# Shaping a nanobody against a Nitrospirota oxidoreductase domain protein

The target is a Gfo/Idh/MocA-like oxidoreductase N-terminal domain-containing protein from a Nitrospirota bacterium.

Target sequence: MADIVKVAIVGCGRTGQPLLKELKKHKYIKVVGVADINEKSPGMQFAKKSRIPATKNFMDLAKKGRNVDMIIDVSGNKKVRDTLKKYYKKTKNTHTIIVHELIVRLIMSMSQRLGKLTKTYHPNIKGI

Starting nanobody, numbered sequentially: QVQLVESGGRLVQTGGSLRLSCAASGDTSGIEAEGWFRQAPGKEREFVAAIIVSNGLTYYADSVAGRFTISRDNAKNTVALQMNSLKPEDTAIYYCAALHYDRKRGYQTYWGQGTQVTVSS

Here is the predicted structure of the unmutated complex.
Amino acid sequence: MADIVKVAIVGCGRTGQPLLKELKKHKYIKVVGVADINEKSPGMQFAKKSRIPATKNFMDLAKKGRNVDMIIDVSGNKKVRDTLKKYYKKTKNTHTIIVHELIVRLIMSMSQRLGKLTKTYHPNIKGI
Amino acid sequence: QVQLVESGGRLVQTGGSLRLSCAASGDTSGIEAEGWFRQAPGKEREFVAAIIVSNGLTYYADSVAGRFTISRDNAKNTVALQMNSLKPEDTAIYYCAALHYDRKRGYQTYWGQGTQVTVSS
Repeated sequence: MADIVKVAIVGCGRTGQPLLKELKKHKYIKVVGVADINEKSPGMQFAKKSRIPATKNFMDLAKKGRNVDMIIDVSGNKKVRDTLKKYYKKTKNTHTIIVHELIVRLIMSMSQRLGKLTKTYHPNIKGI
Repeated sequence: QVQLVESGGRLVQTGGSLRLSCAASGDTSGIEAEGWFRQAPGKEREFVAAIIVSNGLTYYADSVAGRFTISRDNAKNTVALQMNSLKPEDTAIYYCAALHYDRKRGYQTYWGQGTQVTVSS
């Protein structure tokens, strides 16, 4: 069995729906949740049609703990990222990485699997 | 179209330092992220470091974290990779990459030609 990379997405700005569509092309990726305060955004509607869990509260995704390998931050909101960092520090979760959506795009454009990212590209918790 | 030109690759001794530079030209206003990748002979290309243009956030591969620093000069459209405490396993061709957004084409990635870094024991 190939390793499954479990990802969650915070925010559904102009890139939310296309990013979900791109991620779903890859059998090794499982999108386990999407969060956006606007439940009617195109990305949230697409997630519901695709039977991906959707929530208004990004902390519902963080509470999944180590079952999420990667939180992809699409929101552009520094407070969201800071809150996630504090939560993972407090709960001692050194497994889940918080990654900007542009980095995901850059790595996938190089035909590299996100599974290698979670093993090779663990973000420095201090400077992120 | 964006063109990327790397410079700075050379032979250095183990423990040494080296600074790579990547100059971007052309339609650079659409560049949203830039990064460095490397490929050693017979190995897969691997991620090294990246920087987000809009907010300066940086990301590193675990193998280089604490030794390498990526930085960007927005006025000159250049990105640099400062490499310290070099090891023989850092020997590779280093490629600059830029993630560019265009409304008509969407996201596209542009590559530099690569610059050779060799770390001798």

All structures and binding effects here are computed, with nothing measured.

## The CDR loops and the target helix

Does E32Y+A97Y+Y101W weaken or strengthen the binder's association with the target? It is predicted to weaken it greatly. In the parent, our best design so far, E32 rests against the target's L102, A97 grazes its L106, and Y101 has no stable partner. The variant has no reliable pose, so crowding by the new rings is only a guess.

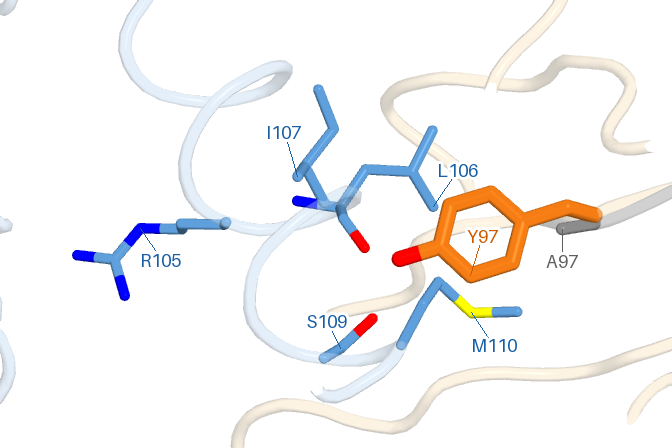
A97Y overlaid on the parent's pose near target L106 and M110, with the old side chain gray, the new one orange and target residues blue. In every panel, a dashed line is a polar contact in that particular model; the discussion ignores those that don't recur across predictions.

Would I52T+Y107R+T109N hurt how this binder sticks? No, the prediction shows little change, and the parent stays. Binder T52 keeps target H100 and I103 but loses L102. R107 also loses L102 and puts a positive charge beside target R105. Meanwhile, N109 adds a hydrogen bond to the backbone of target S109 and touches M110, so gains and losses may cancel.

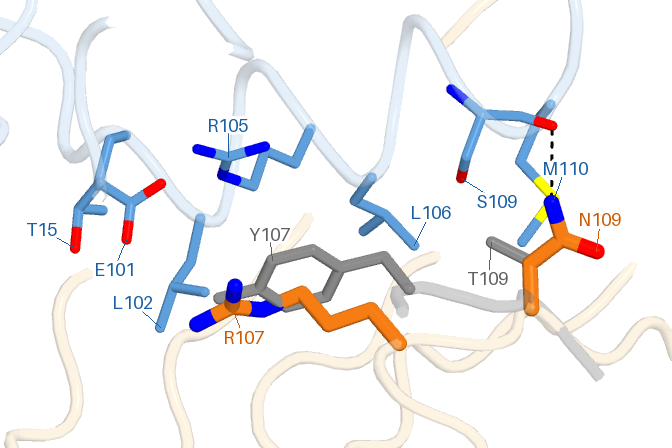
Y107R and T109N beside target R105, S109 and M110.

Could G35L+T58D+Y107Q cost the binder some grip? Yes, the modelled grip loosens sharply. Binder L35 presses on target L106, which glycine only brushed, and D58 gains a backbone hydrogen bond to target R81. But Q107 hardly reaches target L102 and R105, where tyrosine lay. The pose shifts, pulling binder F47 off target I107 and binder I52 off L102 and I103. That lost hydrophobic contact may outweigh the additions.

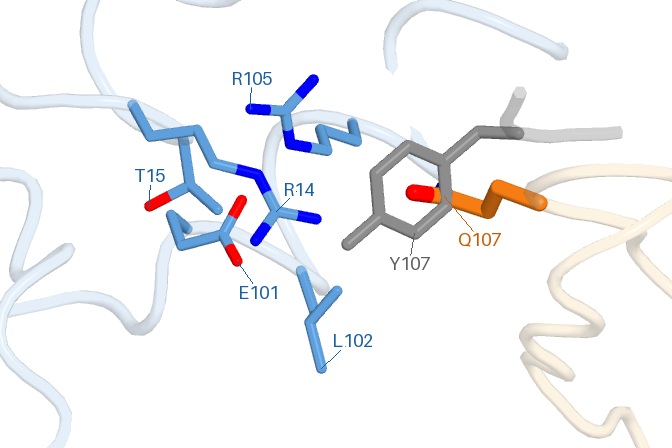
Y107Q near target L102 and R105.

Does L57Y+A97V+Y107G weaken or strengthen the association? It weakens it severely in the prediction. Glycine removes the ring that covered target L102 and R105, while larger side chains replace binder L57, beside target R81, and A97, beside target L106. No dependable pose emerges to show which matters most.

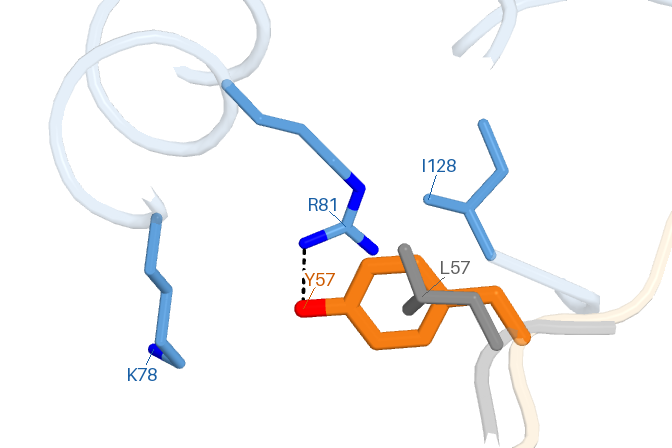
L57Y near target K78, R81 and I128.

Would E34I+A50Y+T109Y hurt binding? Yes, it is predicted to hurt badly, leaving no trustworthy pose. In the parent, E34 and A50 skim target L106, and T109 hydrogen-bonds to target S109. Tyrosines may be too large where alanine and threonine sit close to the helix.

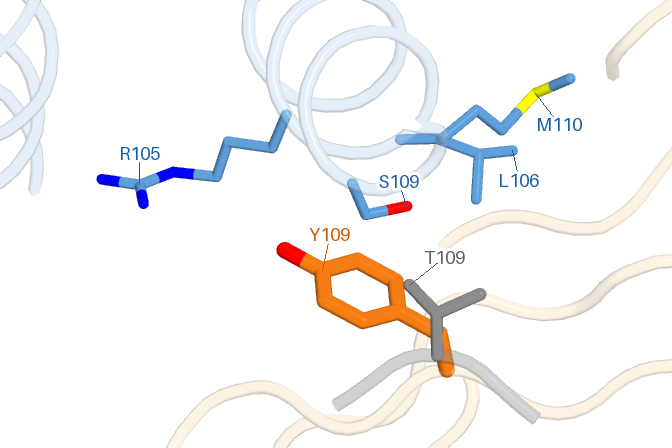
T109Y beside target R105, S109 and M110.

## CDR2 and the target's strand

Could I52D+L57Y+Y101F cost the binder some grip? Yes, the expected loss is large, and the complex cannot be placed with confidence. Binder I52 normally nestles among target H100, L102 and I103, a largely greasy patch where burying aspartate's charge would probably be costly. L57Y has also been part of a steep drop before, so either could contribute.

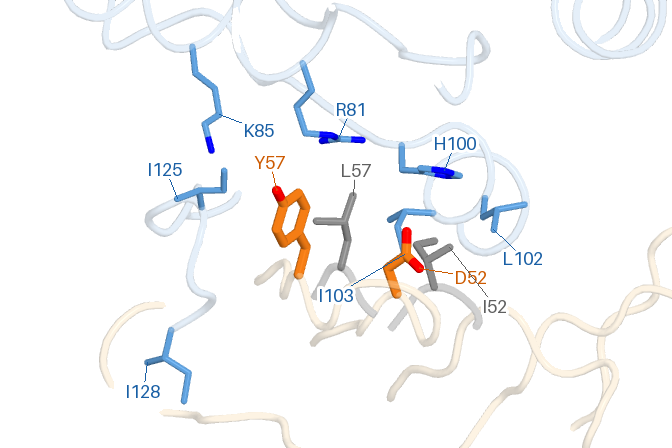
L57Y and I52D near target R81, H100, L102 and I103.

Does Y59I+Y101F+Y107W weaken or strengthen the association? The prediction says it weakens it. Binder Y59 lies against target V99, H100 and I103 and hydrogen-bonds to the H100 backbone. Isoleucine keeps I103 and reaches target Y121 but cannot make that bond, and binder L57 leaves target R81. W107 preserves tyrosine's contacts and F101 stays unengaged, making position 59 the likeliest cause.

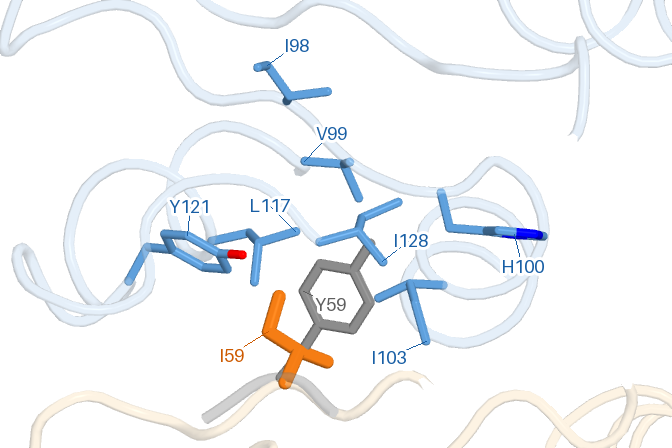
Y59I among target V99, H100, I103 and Y121.

Would A33V+Y59H+Y101F hurt how the binder sticks? Yes, it should hurt. Binder V33 makes fuller contact with target L102 than alanine did, but binder L99 loses that same residue. H59 touches target V99, I103 and Y121 without the backbone hydrogen bond, while F101 still has no partner. A ring at 59 seems insufficient without a polar anchor.

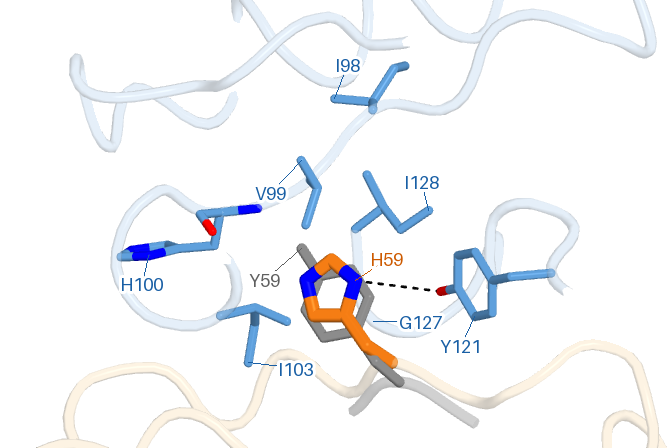
Y59H near target V99, H100, I103 and Y121.

Could N55L+Y59I+Y107H cost some grip? Yes, the computed grip loosens. Binder L55 only brushes target H100, as asparagine did, and H107 keeps target R105 while giving up L102. I59 repeats its earlier trade, gaining target Y121 but losing V99 and the bond to H100, which again may explain the decline.

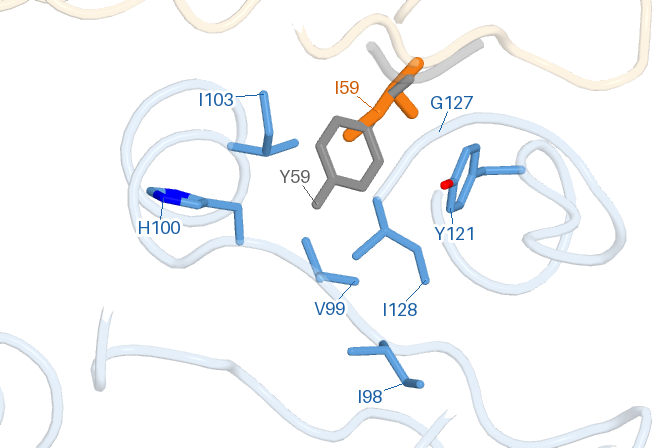
Y59I with target V99, H100, I103 and Y121.

Does L57G+Y59R+Y107H weaken or strengthen the association? It is predicted to strengthen it, and this variant becomes the parent. Binder R59 keeps target V99 and I103, replacing the H100 bond with hydrogen bonds to the backbone of target I98 and to T120. Arginine suits such a site because its long stem can lie along hydrophobic groups while its tip donates hydrogen bonds.

G57 gives up target R81, and H107 again holds only R105. Since Y107H also appeared in a losing variant, the gain probably comes from R59, perhaps helped by the room or flexibility of G57.

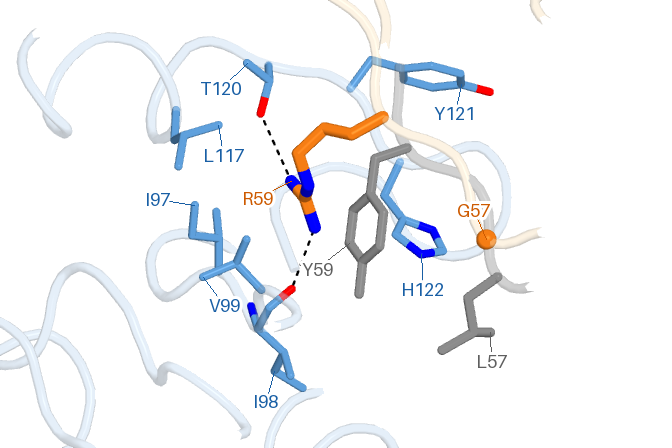
Y59R and L57G near target I98, V99, T120 and Y121.

## CDR2 and the target's C-terminal loop

Would E34M+G57I+R59Y hurt the new parent's binding? Yes, it is expected to. Binder M34 loses glutamate's faint touch on target L106, while I57 gains target R81 and I128. Y59 recovers its bond to the target H100 backbone but gives up those to I98 and T120, apparently a poor exchange despite the added contact at 57.

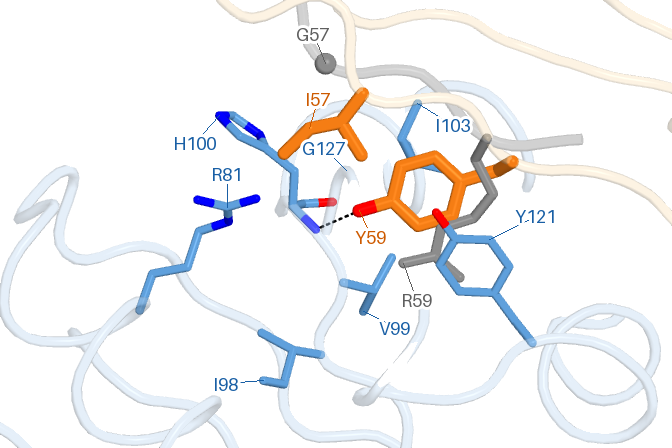
R59Y and G57I near target R81, I98, H100 and I103.

Could E32G+N55D+R59Y cost the binder some grip? Yes, the predicted grip slackens. Binder G32 retains little contact with target L102, and D55 drifts from H100. Y59 now hydrogen-bonds to target R81 instead of I98 and T120, and binder D62 loses target K119. G57 is still present, so glycine there does not seem enough to preserve the gain.

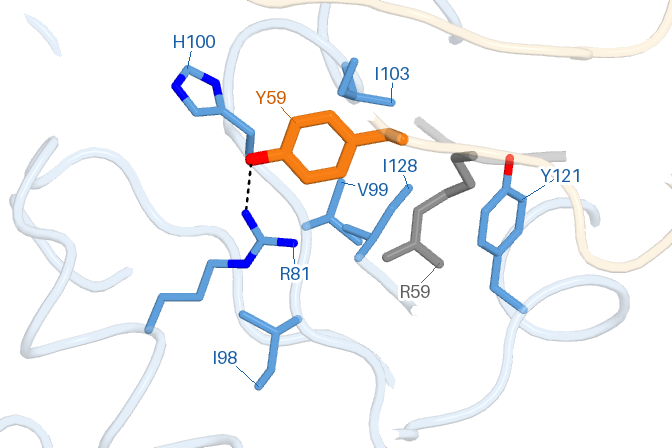
R59Y near target R81, H100, I103 and I128.

Does E34W+T58Y+R59A weaken or strengthen the association? It weakens it, by the model's estimate. Binder W34 only grazes target L106, like the glutamate before it, and Y58 trades a faint touch on target H122 for others on I125, K126 and I128. A59 has none of arginine's hydrogen bonds, and binder D62 again leaves target K119. Glancing aromatic contacts seem not to compensate.

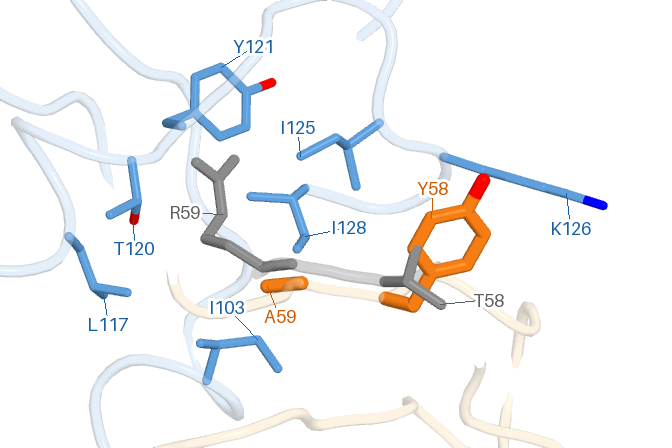
R59A and T58Y near target T120, I125, K126 and I128.

## The helix and loop sides of the interface

Would I52H+L99M+T109L hurt how the binder sticks? Yes, the predicted damage is severe, with no credible pose to inspect. All these positions touch the target in the parent: I52 at H100 and I103, L99 at L102 and R105, and T109 at S109 and M110. Leucine cannot supply threonine's hydrogen bond, and histidine may fit poorly at 52, but the effects cannot be separated.

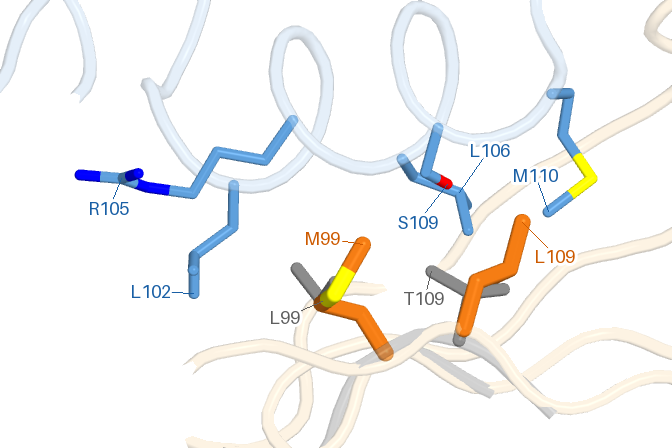
T109L and L99M overlaid on the parent's pose beside target L102, R105, S109 and M110.

Could T58W+R59Q+T109Q cost some grip? Yes, the modelled hold weakens. Binder W58 gains contact with target G127, and Q109 keeps M110 and bonds to the backbone of target S109. Q59, however, retains only target I103. Although polar, glutamine is shorter than arginine and may simply not reach I98 and T120.

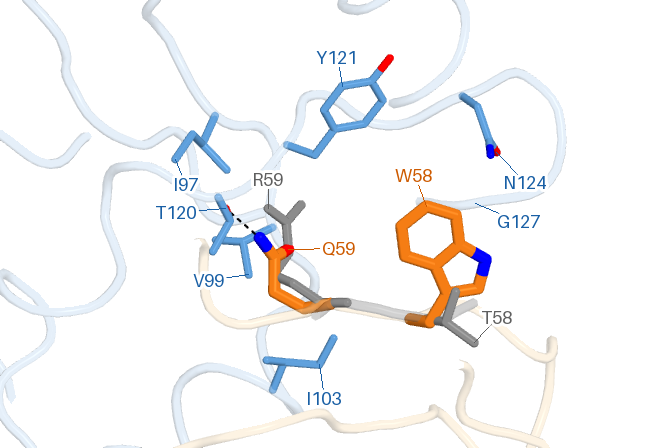
R59Q and T58W near target I103, T120 and G127.

Does N55Q+T58L+T109S weaken or strengthen the association? It strengthens it in the prediction, and all three mutations are kept. Binder Q55, longer than asparagine, turns a faint touch on target H100 into a hydrogen bond. Binder S109 gives up target M110 but bonds to both the side chain and backbone of target S109. L58 has no stable partner.

In the binder's framework, E44 renews its salt bridge with target K116, and R45 gains hydrogen bonds to target M110 and K116. These polar links plausibly explain the gain, though no single mutation can claim it.

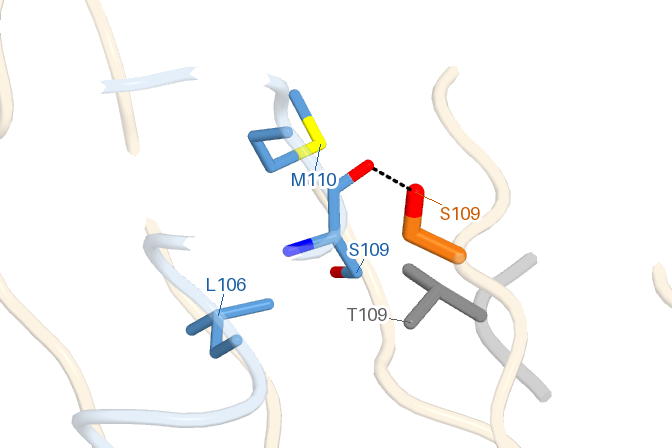
T109S beside target L106, S109 and M110.

## What this target wants

The best design overall carries N55Q+L57G+T58L+Y59R+Y107H+T109S. It has a confidently modelled interface and is predicted to bind better than the start.

Its sequence: QVQLVESGGRLVQTGGSLRLSCAASGDTSGIEAEGWFRQAPGKEREFVAAIIVSQGGLRYADSVAGRFTISRDNAKNTVALQMNSLKPEDTAIYYCAALHYDRKRGHQSYWGQGTQVTVSS

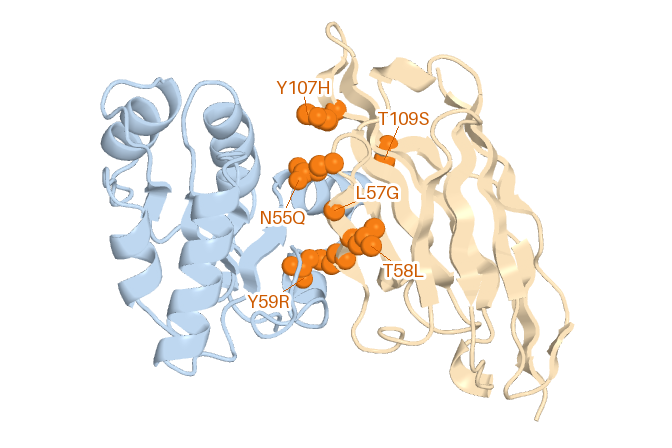
The final complex, with the target pale blue, the binder pale orange and the side chains that differ from the start as orange spheres.

The predictions favor hydrophobic cover for the target's helix, with binder F37, F47, I52, L99 and W111 spread across target L102, I103, L106, I107 and M110. Around that core, binder E44 pairs with target K116, and the backbones of binder Y60 and D62 bond to target Y121 and K119.

The clearest preference is for arginine at binder position 59, reaching the target's I98 backbone and T120. Every variant that replaces it is predicted to bind less well. The predictions also favor a small hydrogen-bonding residue at 109, glutamine at 55 to reach target H100, and a side chain at 107 that stays against target R105. Position 57 needs no contact of its own.

They argue against charge or a ring at 52, tyrosine at 57, more bulk at 35, 50 or 97, large hydrophobic residues at 109, and glycine or glutamine at 107. Each was tested only alongside other mutations, so these cautions remain inferences.